# Side-chain swaps in a nanobody facing a mostly nonpolar phage protein surface

The site posed a problem of covering exposed hydrocarbon without stranding polar groups. Its helices and a short loop offered methionines and aliphatic side chains, interspersed with a few polar and charged ones. The target was the product of a predicted open reading frame from an unclassified Caudoviricetes phage, possibly just one domain of it. All structures and changes in binding described here were computed, and none was measured.

Target sequence: MNHKFPLQKHTFGSSKAAEALADIVSEYGSKHLCAKVSKFLTEHNAMLHQVNNIPDVHVRLALINMIGDKIKASHMKNWPERVVTYTKNVAQAQVKRYRESDEAIVADDIARINRARAAREAARKEESNEA

Starting nanobody: QVQLVESGGGLVQPGGSLRLSCAASRSLSRFLLTGWYRQAPGKERESVASHLSNGLTYYADSVKGRFTISRDNAKNTVYLQMNSLKPEDTAVYYCTTLDSESARLSWGQGTQVTVSS

Predicted structure:
Amino acid sequence: MNHKFPLQKHTFGSSKAAEALADIVSEYGSKHLCAKVSKFLTEHNAMLHQVNNIPDVHVRLALINMIGDKIKASHMKNWPERVVTYTKNVAQAQVKRYRESDEAIVADDIARINRARAAREAARKEESNEA
Amino acid sequence: QVQLVESGGGLVQPGGSLRLSCAASRSLSRFLLTGWYRQAPGKERESVASHLSNGLTYYADSVKGRFTISRDNAKNTVYLQMNSLKPEDTAVYYCTTLDSESARLSWGQGTQVTVSS
């Protein structure tokens, strides 16, 4: 039985990674394999999305990194080895997308802190020069 | 599904202490995160304290040195020890978990902490 594995581009990250996984899974023609891969990636993305409900960006980043480090073959037991590899690639692309979003927030916070520090130093120097 | 039941809230004077408890219906070992969040009237929910499965802990700047998160794995219970309480700590406190197996972020119903003279 031949099945095309339809991967939703907006759910699974990069269209290249998702297309490659879809092609690999389709080679096996297994409805059960398609369902298991889709369920895993949907749940993986759902966990990353739930992390956005945590207010502290540093906690979010630590969790995103832990989720990425915990992508394990044990959740893909009895899957063809090639499918495991390509599924991990898609899962890591999901992690990267969420990580980059929060890293941008931290970088902006650092930039604001540095501007405030520089402003305090400039004010101190101006006060000294006027005295 | 994980059930979370908070307790230990109440009315306390400034400078006092409270210990919040959160009993989980599942082993704490399955959670990537166990944490405490709070929401005061008219304000957004904020992180208070978090314990990650890798052993790291995080605290909001406003509570560092006064609050301590801890766990009792045998009782499946997470604690928040709150010392030197201030009126600004008045809020509903929520226990939160992120379950590694179900991919669910769960919240308790909350426990009220009121700090006033």

Residues were numbered sequentially along each chain, without an antibody numbering scheme. Every swap was in the nanobody, and each mutant was built on and compared with the running best, initially the starting design.

## 1. Leu32Trp, Leu98Trp, Arg104Met

These swaps together gave a predicted loss. In CDR1, Trp32 kept leucine's contacts with target Ile67 and Lys70 and added Leu63 and Met66. In CDR3, Trp98 extended from target Leu63 to Met47, Gln50 and Val51, while neither residue at 104 made steady contact. However, framework Ser47 lost its hydrogen bond to the backbone of target Asp56, and framework Tyr37 left target Ile54. Fitting both large rings may have cost contacts elsewhere.

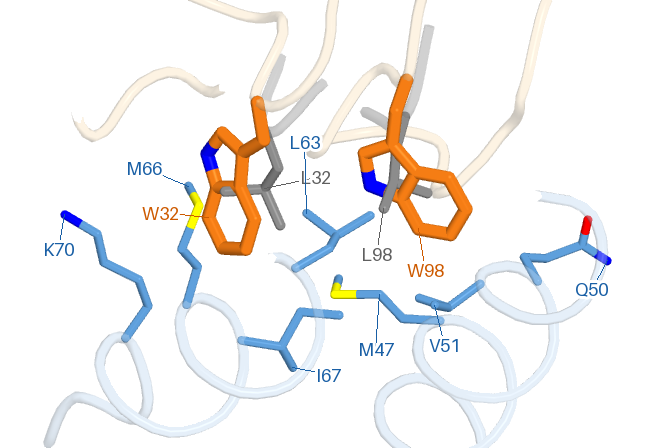
Leu32Trp and Leu98Trp near target Met47, Leu63 and Ile67, with old side chains gray, new ones orange and target residues blue. Here and below, any dashes link polar atoms that lie close in one sampled model; the text goes by what most predictions agree on, which may be fewer bonds.

## 2. Leu32His, Leu98Arg, Leu105Ser

The mutant scored far below the running best, and no reliable binding arrangement emerged. The leucines had covered target Ile67 and Lys70 (from position 32), Leu63 (from 98), and Gln50 and Ile54 (from 105). Polar or charged replacements probably suited this largely oily surface poorly.

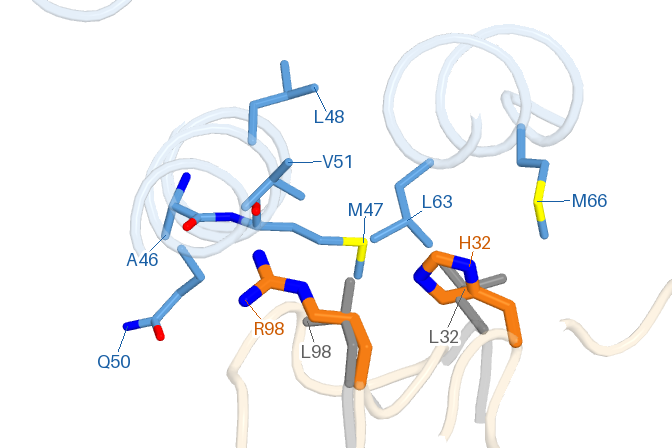
Leu98Arg and Leu32His laid onto the earlier pose, near target Met47, Val51, Leu63 and Met66.

## 3. Leu33Ile, Asn54Asp, Ser100Met

This combination came out behind in the prediction. CDR1 Ile33 retained target Leu63 but lost Ile54, perhaps because isoleucine branches closer to the backbone. CDR2 Asp54 lay against target Met66 as asparagine had, now bringing a charge to it. CDR3 Met100 made fuller contact with target Met47 than serine had, but the hydrogen bond from nanobody Ser47 disappeared.

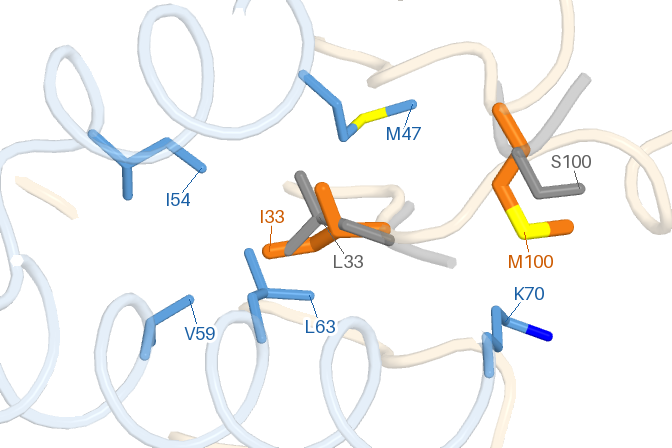
Leu33Ile and Ser100Met near target Met47, Ile54 and Leu63.

## 4. Asn54Phe, Leu98Trp, Leu105Phe

The result was a poorer predicted binder, and it docked differently. Position 54 moved from target Met66 to Met47 and Val51, position 98 from Leu63 to Asn53, Ile54 and Pro55, and position 105 from Gln50 and Ile54 to Pro55. The rings all found partners, but the shift obscured how each would have fitted the original arrangement.

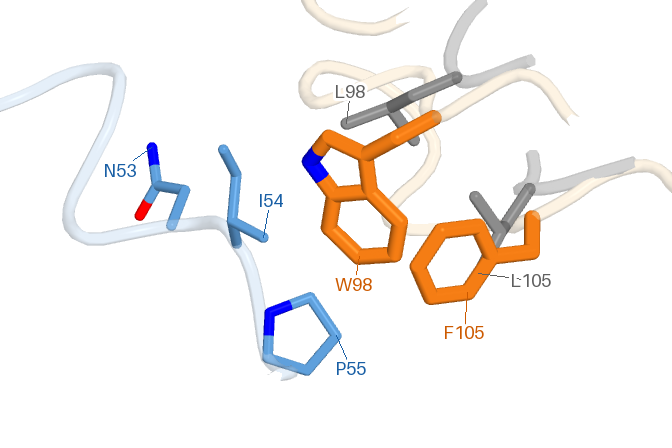
Leu98Trp and Leu105Phe near target Asn53, Ile54 and Pro55, with the old binder laid onto the new pose.

## 5. Leu32Met, Leu52Phe, Ala103Phe

This mutant came out ahead in the prediction and became the running best. In CDR2, Phe52 kept leucine's contacts with target Leu63 and Met66 and added Val59 and Ala62, its flat ring plausibly suiting that nonpolar helix face. Met32 traded target Ile67 and Lys70 for Leu63 and Met66, and CDR3 Phe103 reached beyond target Met47 to Gln50 and Ile67. Nanobody Tyr37 gained a hydrogen bond to the backbone of target Pro55, while Ser47 lost its bond to target Asp56 but stayed in contact. No single swap could be credited.

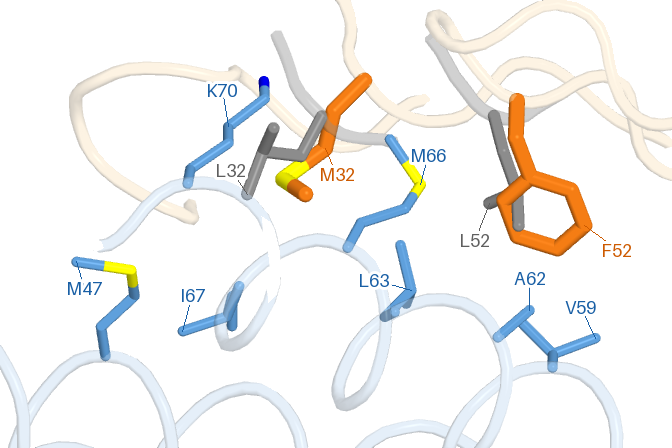
Leu52Phe and Leu32Met near target Val59, Ala62, Leu63 and Met66.

## 6. Leu98Trp, Phe103Ala, Arg104Met

A predicted gain followed, and these swaps were carried into the running best. Leu98 had by then touched target Ile54 and Leu63; tryptophan kept both and added Met47, Val51 and Ile67. Ala103 retained only target Met47, and Met104 grazed target Gln50, where arginine had made no steady contact. Trp98 had also appeared in the unfavorable mutants 1 and 4, so any benefit probably depended on its companions, here including Met32 and Phe52.

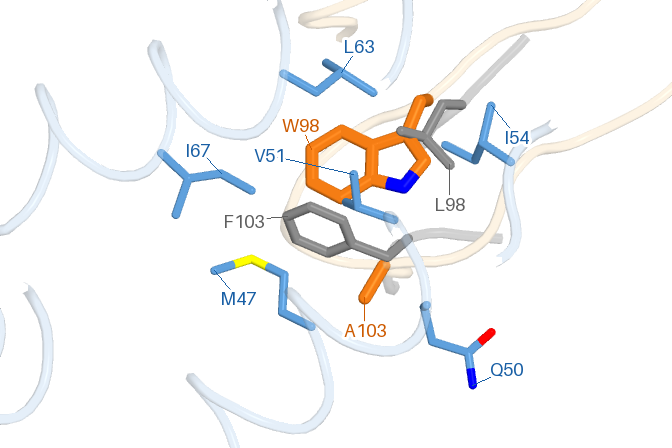
Leu98Trp and Phe103Ala near target Met47, Val51, Ile54, Leu63 and Ile67.

## 7. Met32Leu, Trp98Leu, Ala103Leu

The predicted loss was large, and the model could not place the nanobody with confidence. Met32 had rested on target Met66, Ala103 on Met47, and Trp98 across the patch from Met47 to Ile67. All the replacements were hydrophobic, which suggested that size and shape mattered as well.

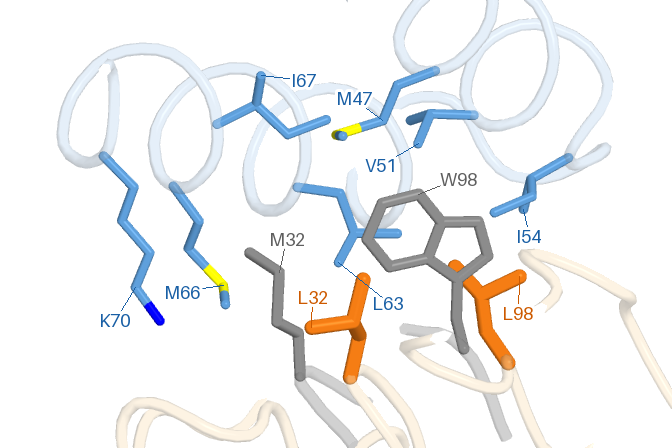
Trp98Leu and Met32Leu near target Met47, Leu63, Met66 and Ile67.

## 8. Phe52Met, Trp98Asn, Ser100Pro

This mutant was expected to be a much weaker binder and had no dependable pose. It lacked both the ring covering target Val59, Ala62, Leu63 and Met66 and the ring spanning the Met47 patch. Asparagine was a small, polar substitute for the latter, and proline may have constrained CDR3 where serine had only brushed target Met47.

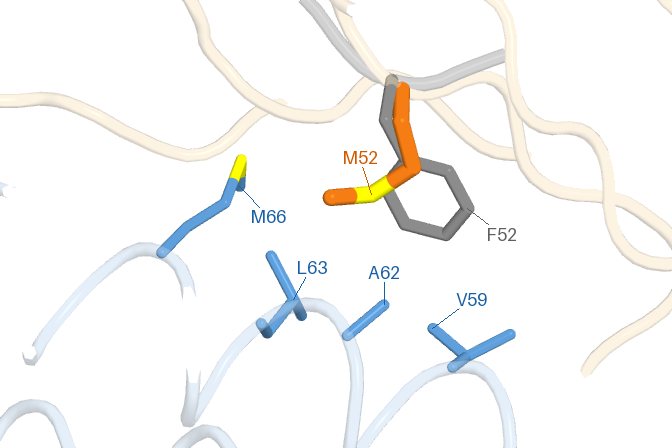
Phe52Met near target Val59, Ala62, Leu63 and Met66.

## 9. Leu33Ile, Trp98Leu, Ala103Phe

These swaps put the mutant far behind in the prediction. Leu98 held only target Leu63 out of tryptophan's broad footprint, and Ile33 kept Leu63 but lost Val59. Phe103 added target Gln50 to Met47, apparently too little to compensate. Since the mutant differed from the favorable mutant 5 only by Ile33 and Met104, the exchange of rings might not have been the whole explanation.

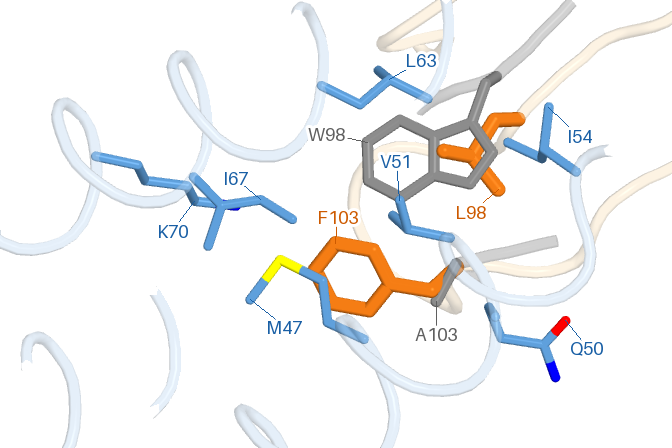
Trp98Leu and Ala103Phe near target Met47, Gln50, Val51 and Leu63.

## 10. Met32Trp, Ser50Ile, Ala103Leu

The prediction showed a large loss. Trp32 added target Met47 and Ile67 to Met66, and CDR2 Ile50 settled against target Val59, which serine had scarcely reached. Meanwhile nanobody Leu33 lost Val59, and Leu103 left target Met47 and merely skimmed Gln50. Crowding was possible, but the contacts did not explain so large a drop.

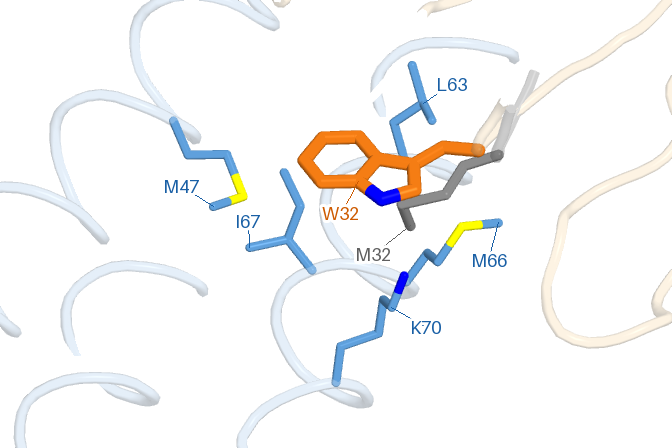
Met32Trp near target Met47, Met66 and Ile67.

## 11. Phe52Pro, Ser53Arg, Leu105Ile

The mutant was a much poorer predicted binder, with no trustworthy placement. Proline lacked the reach of Phe52 over target Val59 to Met66 and may have distorted CDR2. Arginine added charge where Ser53 had grazed target Met66, and isoleucine reshaped the side chain that had met target Ile54.

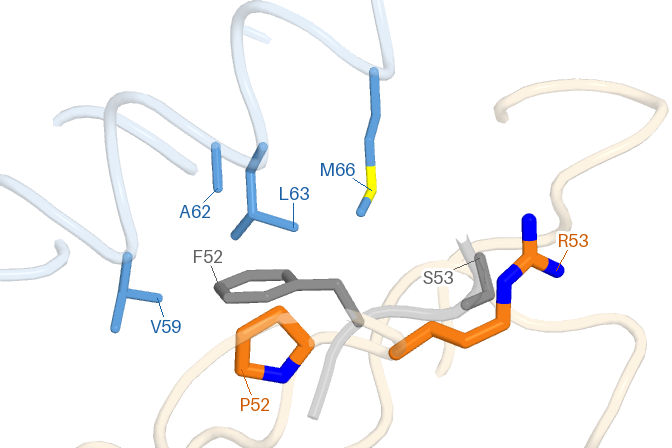
Phe52Pro and Ser53Arg near target Val59, Ala62, Leu63 and Met66.

## 12. Phe52Arg, Ser53Asn, Ser100Ala

This set scored far below the running best and left the docking uncertain. Ser53 and Ser100 had made only marginal contact, with target Met66 and Met47 respectively. The likelier cause was therefore Arg52, which put a charge in place of a ring on the nonpolar surface around target Leu63.

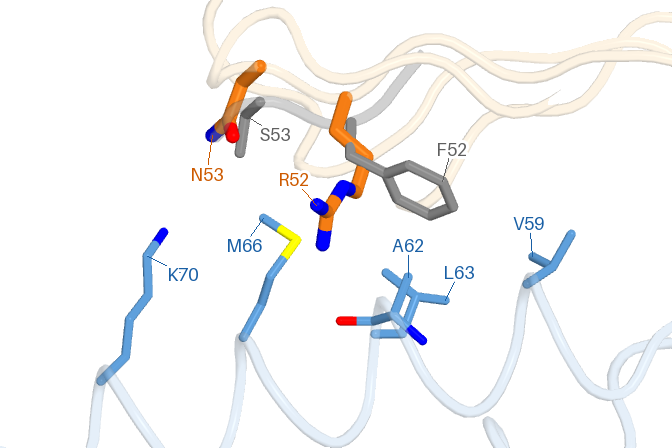
Phe52Arg and Ser53Asn laid onto the earlier pose, near target Val59, Leu63 and Met66.

## 13. Phe52Tyr, Ser53Met, Ala103Asp

A large predicted loss resulted, without a credible pose. Tyrosine kept the ring but added a hydroxyl near target Val59 and Leu63, Met53 added bulk beside target Met66, and Asp103 put a charge where alanine had met target Met47. Shedding water from either polar group could have been costly, so tyrosine alone could not be blamed.

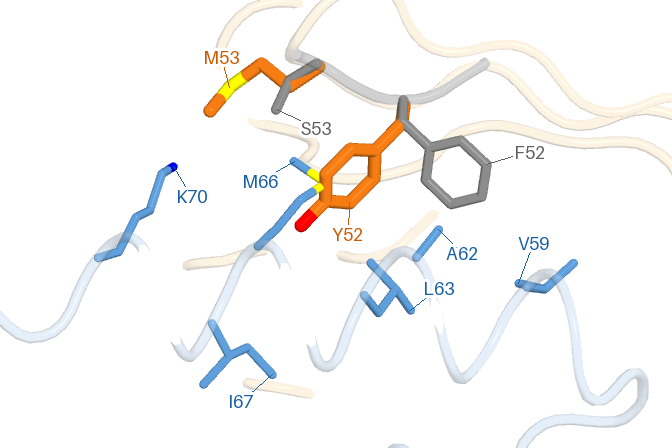
Phe52Tyr and Ser53Met laid onto the earlier pose, near target Val59, Leu63 and Met66.

## 14. Phe52Ser, Asn54Arg, Leu105Phe

The mutant fell far behind in the prediction, and its position on the target was unresolved. Serine probably left much of the Phe52 patch uncovered. Arginine brought length and charge where Asn54 had touched target Met66, and phenylalanine enlarged the side chain facing target Ile54.

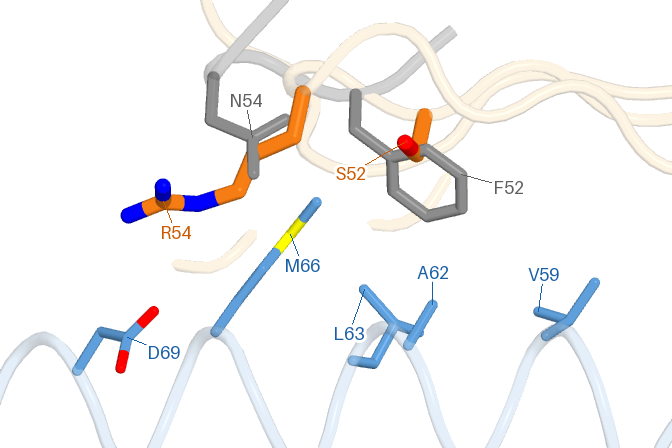
Phe52Ser and Asn54Arg near target Leu63, Met66 and Asp69.

## 15. Tyr58Asp, Ser100Met, Ala103Gly

Much weaker binding was expected, and no convincing complex formed in the model. CDR2 Tyr58 had hydrogen-bonded to target Asp56 and lain against Asp56, His58 and Val59. Aspartate removed that ring and may have repelled target Asp56. Met100 and Gly103 also altered the CDR3 side chains beside target Met47.

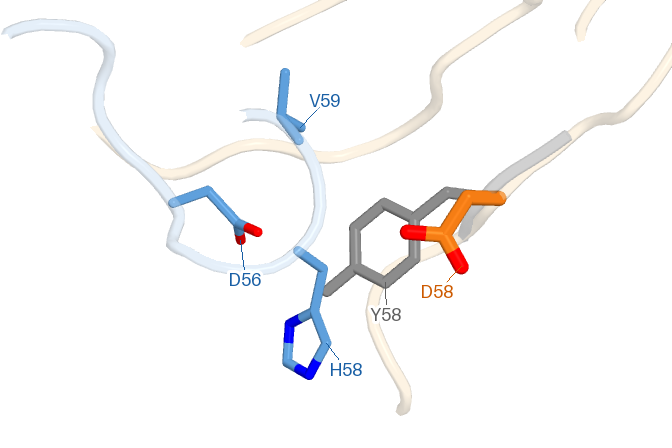
Tyr58Asp laid onto the earlier pose, near target Asp56, His58 and Val59.

## 16. Ser50Arg, Tyr58His, Ala103Gly

These swaps produced a large predicted loss. Arg50 formed a salt bridge with target Asp56 and contacted Val59 more fully than serine had. However, nanobody His58 kept none of tyrosine's steady contacts, and Gly103 left target Met47, only brushing Gln50. Nanobody Leu33 also lost target Leu63, and Tyr37 lost its packing and hydrogen bond with target Pro55. The new ion pair apparently could not offset these losses.

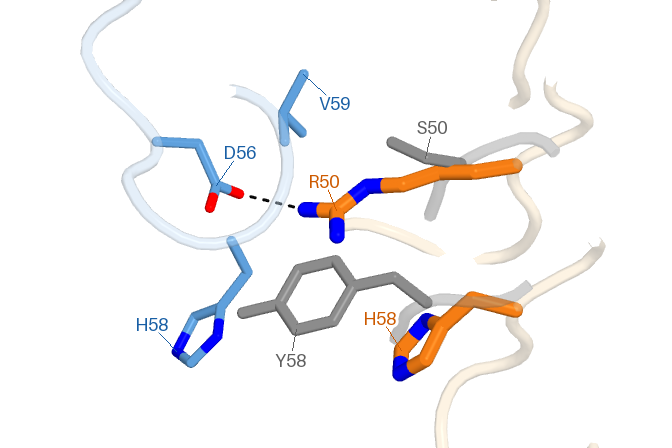
Ser50Arg and Tyr58His near target Asp56, His58 and Val59.

## What the predictions favored

The best design was mutant 6, which differed from the start by Leu32Met, Leu52Phe, Leu98Trp and Arg104Met. It was expected to be a much stronger binder than the starting nanobody, although its modelled interface was only moderately confident.

Final nanobody: QVQLVESGGGLVQPGGSLRLSCAASRSLSRFMLTGWYRQAPGKERESVASHFSNGLTYYADSVKGRFTISRDNAKNTVYLQMNSLKPEDTAVYYCTTWDSESAMLSWGQGTQVTVSS

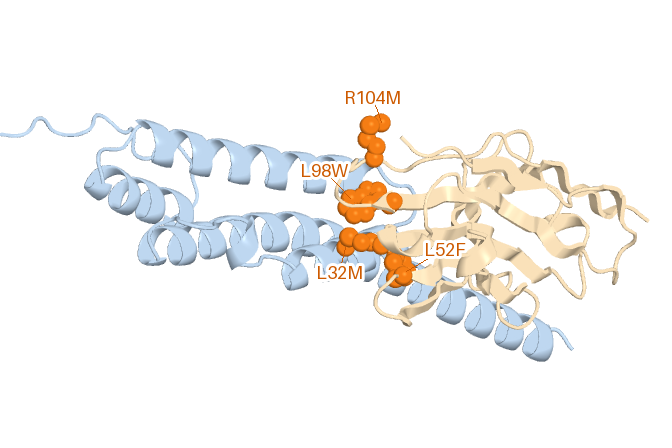
The final complex, with the target pale blue, the nanobody pale orange and side chains differing from the start as orange spheres.

The predictions favored broad nonpolar coverage from two nanobody rings: Phe52 over target Val59, Ala62, Leu63 and Met66, and Trp98 over target Met47, Val51, Ile54, Leu63 and Ile67. Flexible or aliphatic side chains surrounded them, with Met32 on target Met66, Leu33 on Val59 and Leu63, Leu105 on Ile54, and a small Ala103 on Met47. At the target's loop, nanobody Tyr37 and Tyr58 combined packing with hydrogen bonds to the Pro55 backbone and to Asp56, respectively.

Once Phe52, Trp98 and Tyr58 were all present, every mutant replacing any of them fared far worse in the prediction, though always alongside other swaps. The predictions also argued against charges facing the nonpolar patches, tryptophan at 32, isoleucine at 33, and added bulk or a salt bridge that came at the expense of existing contacts.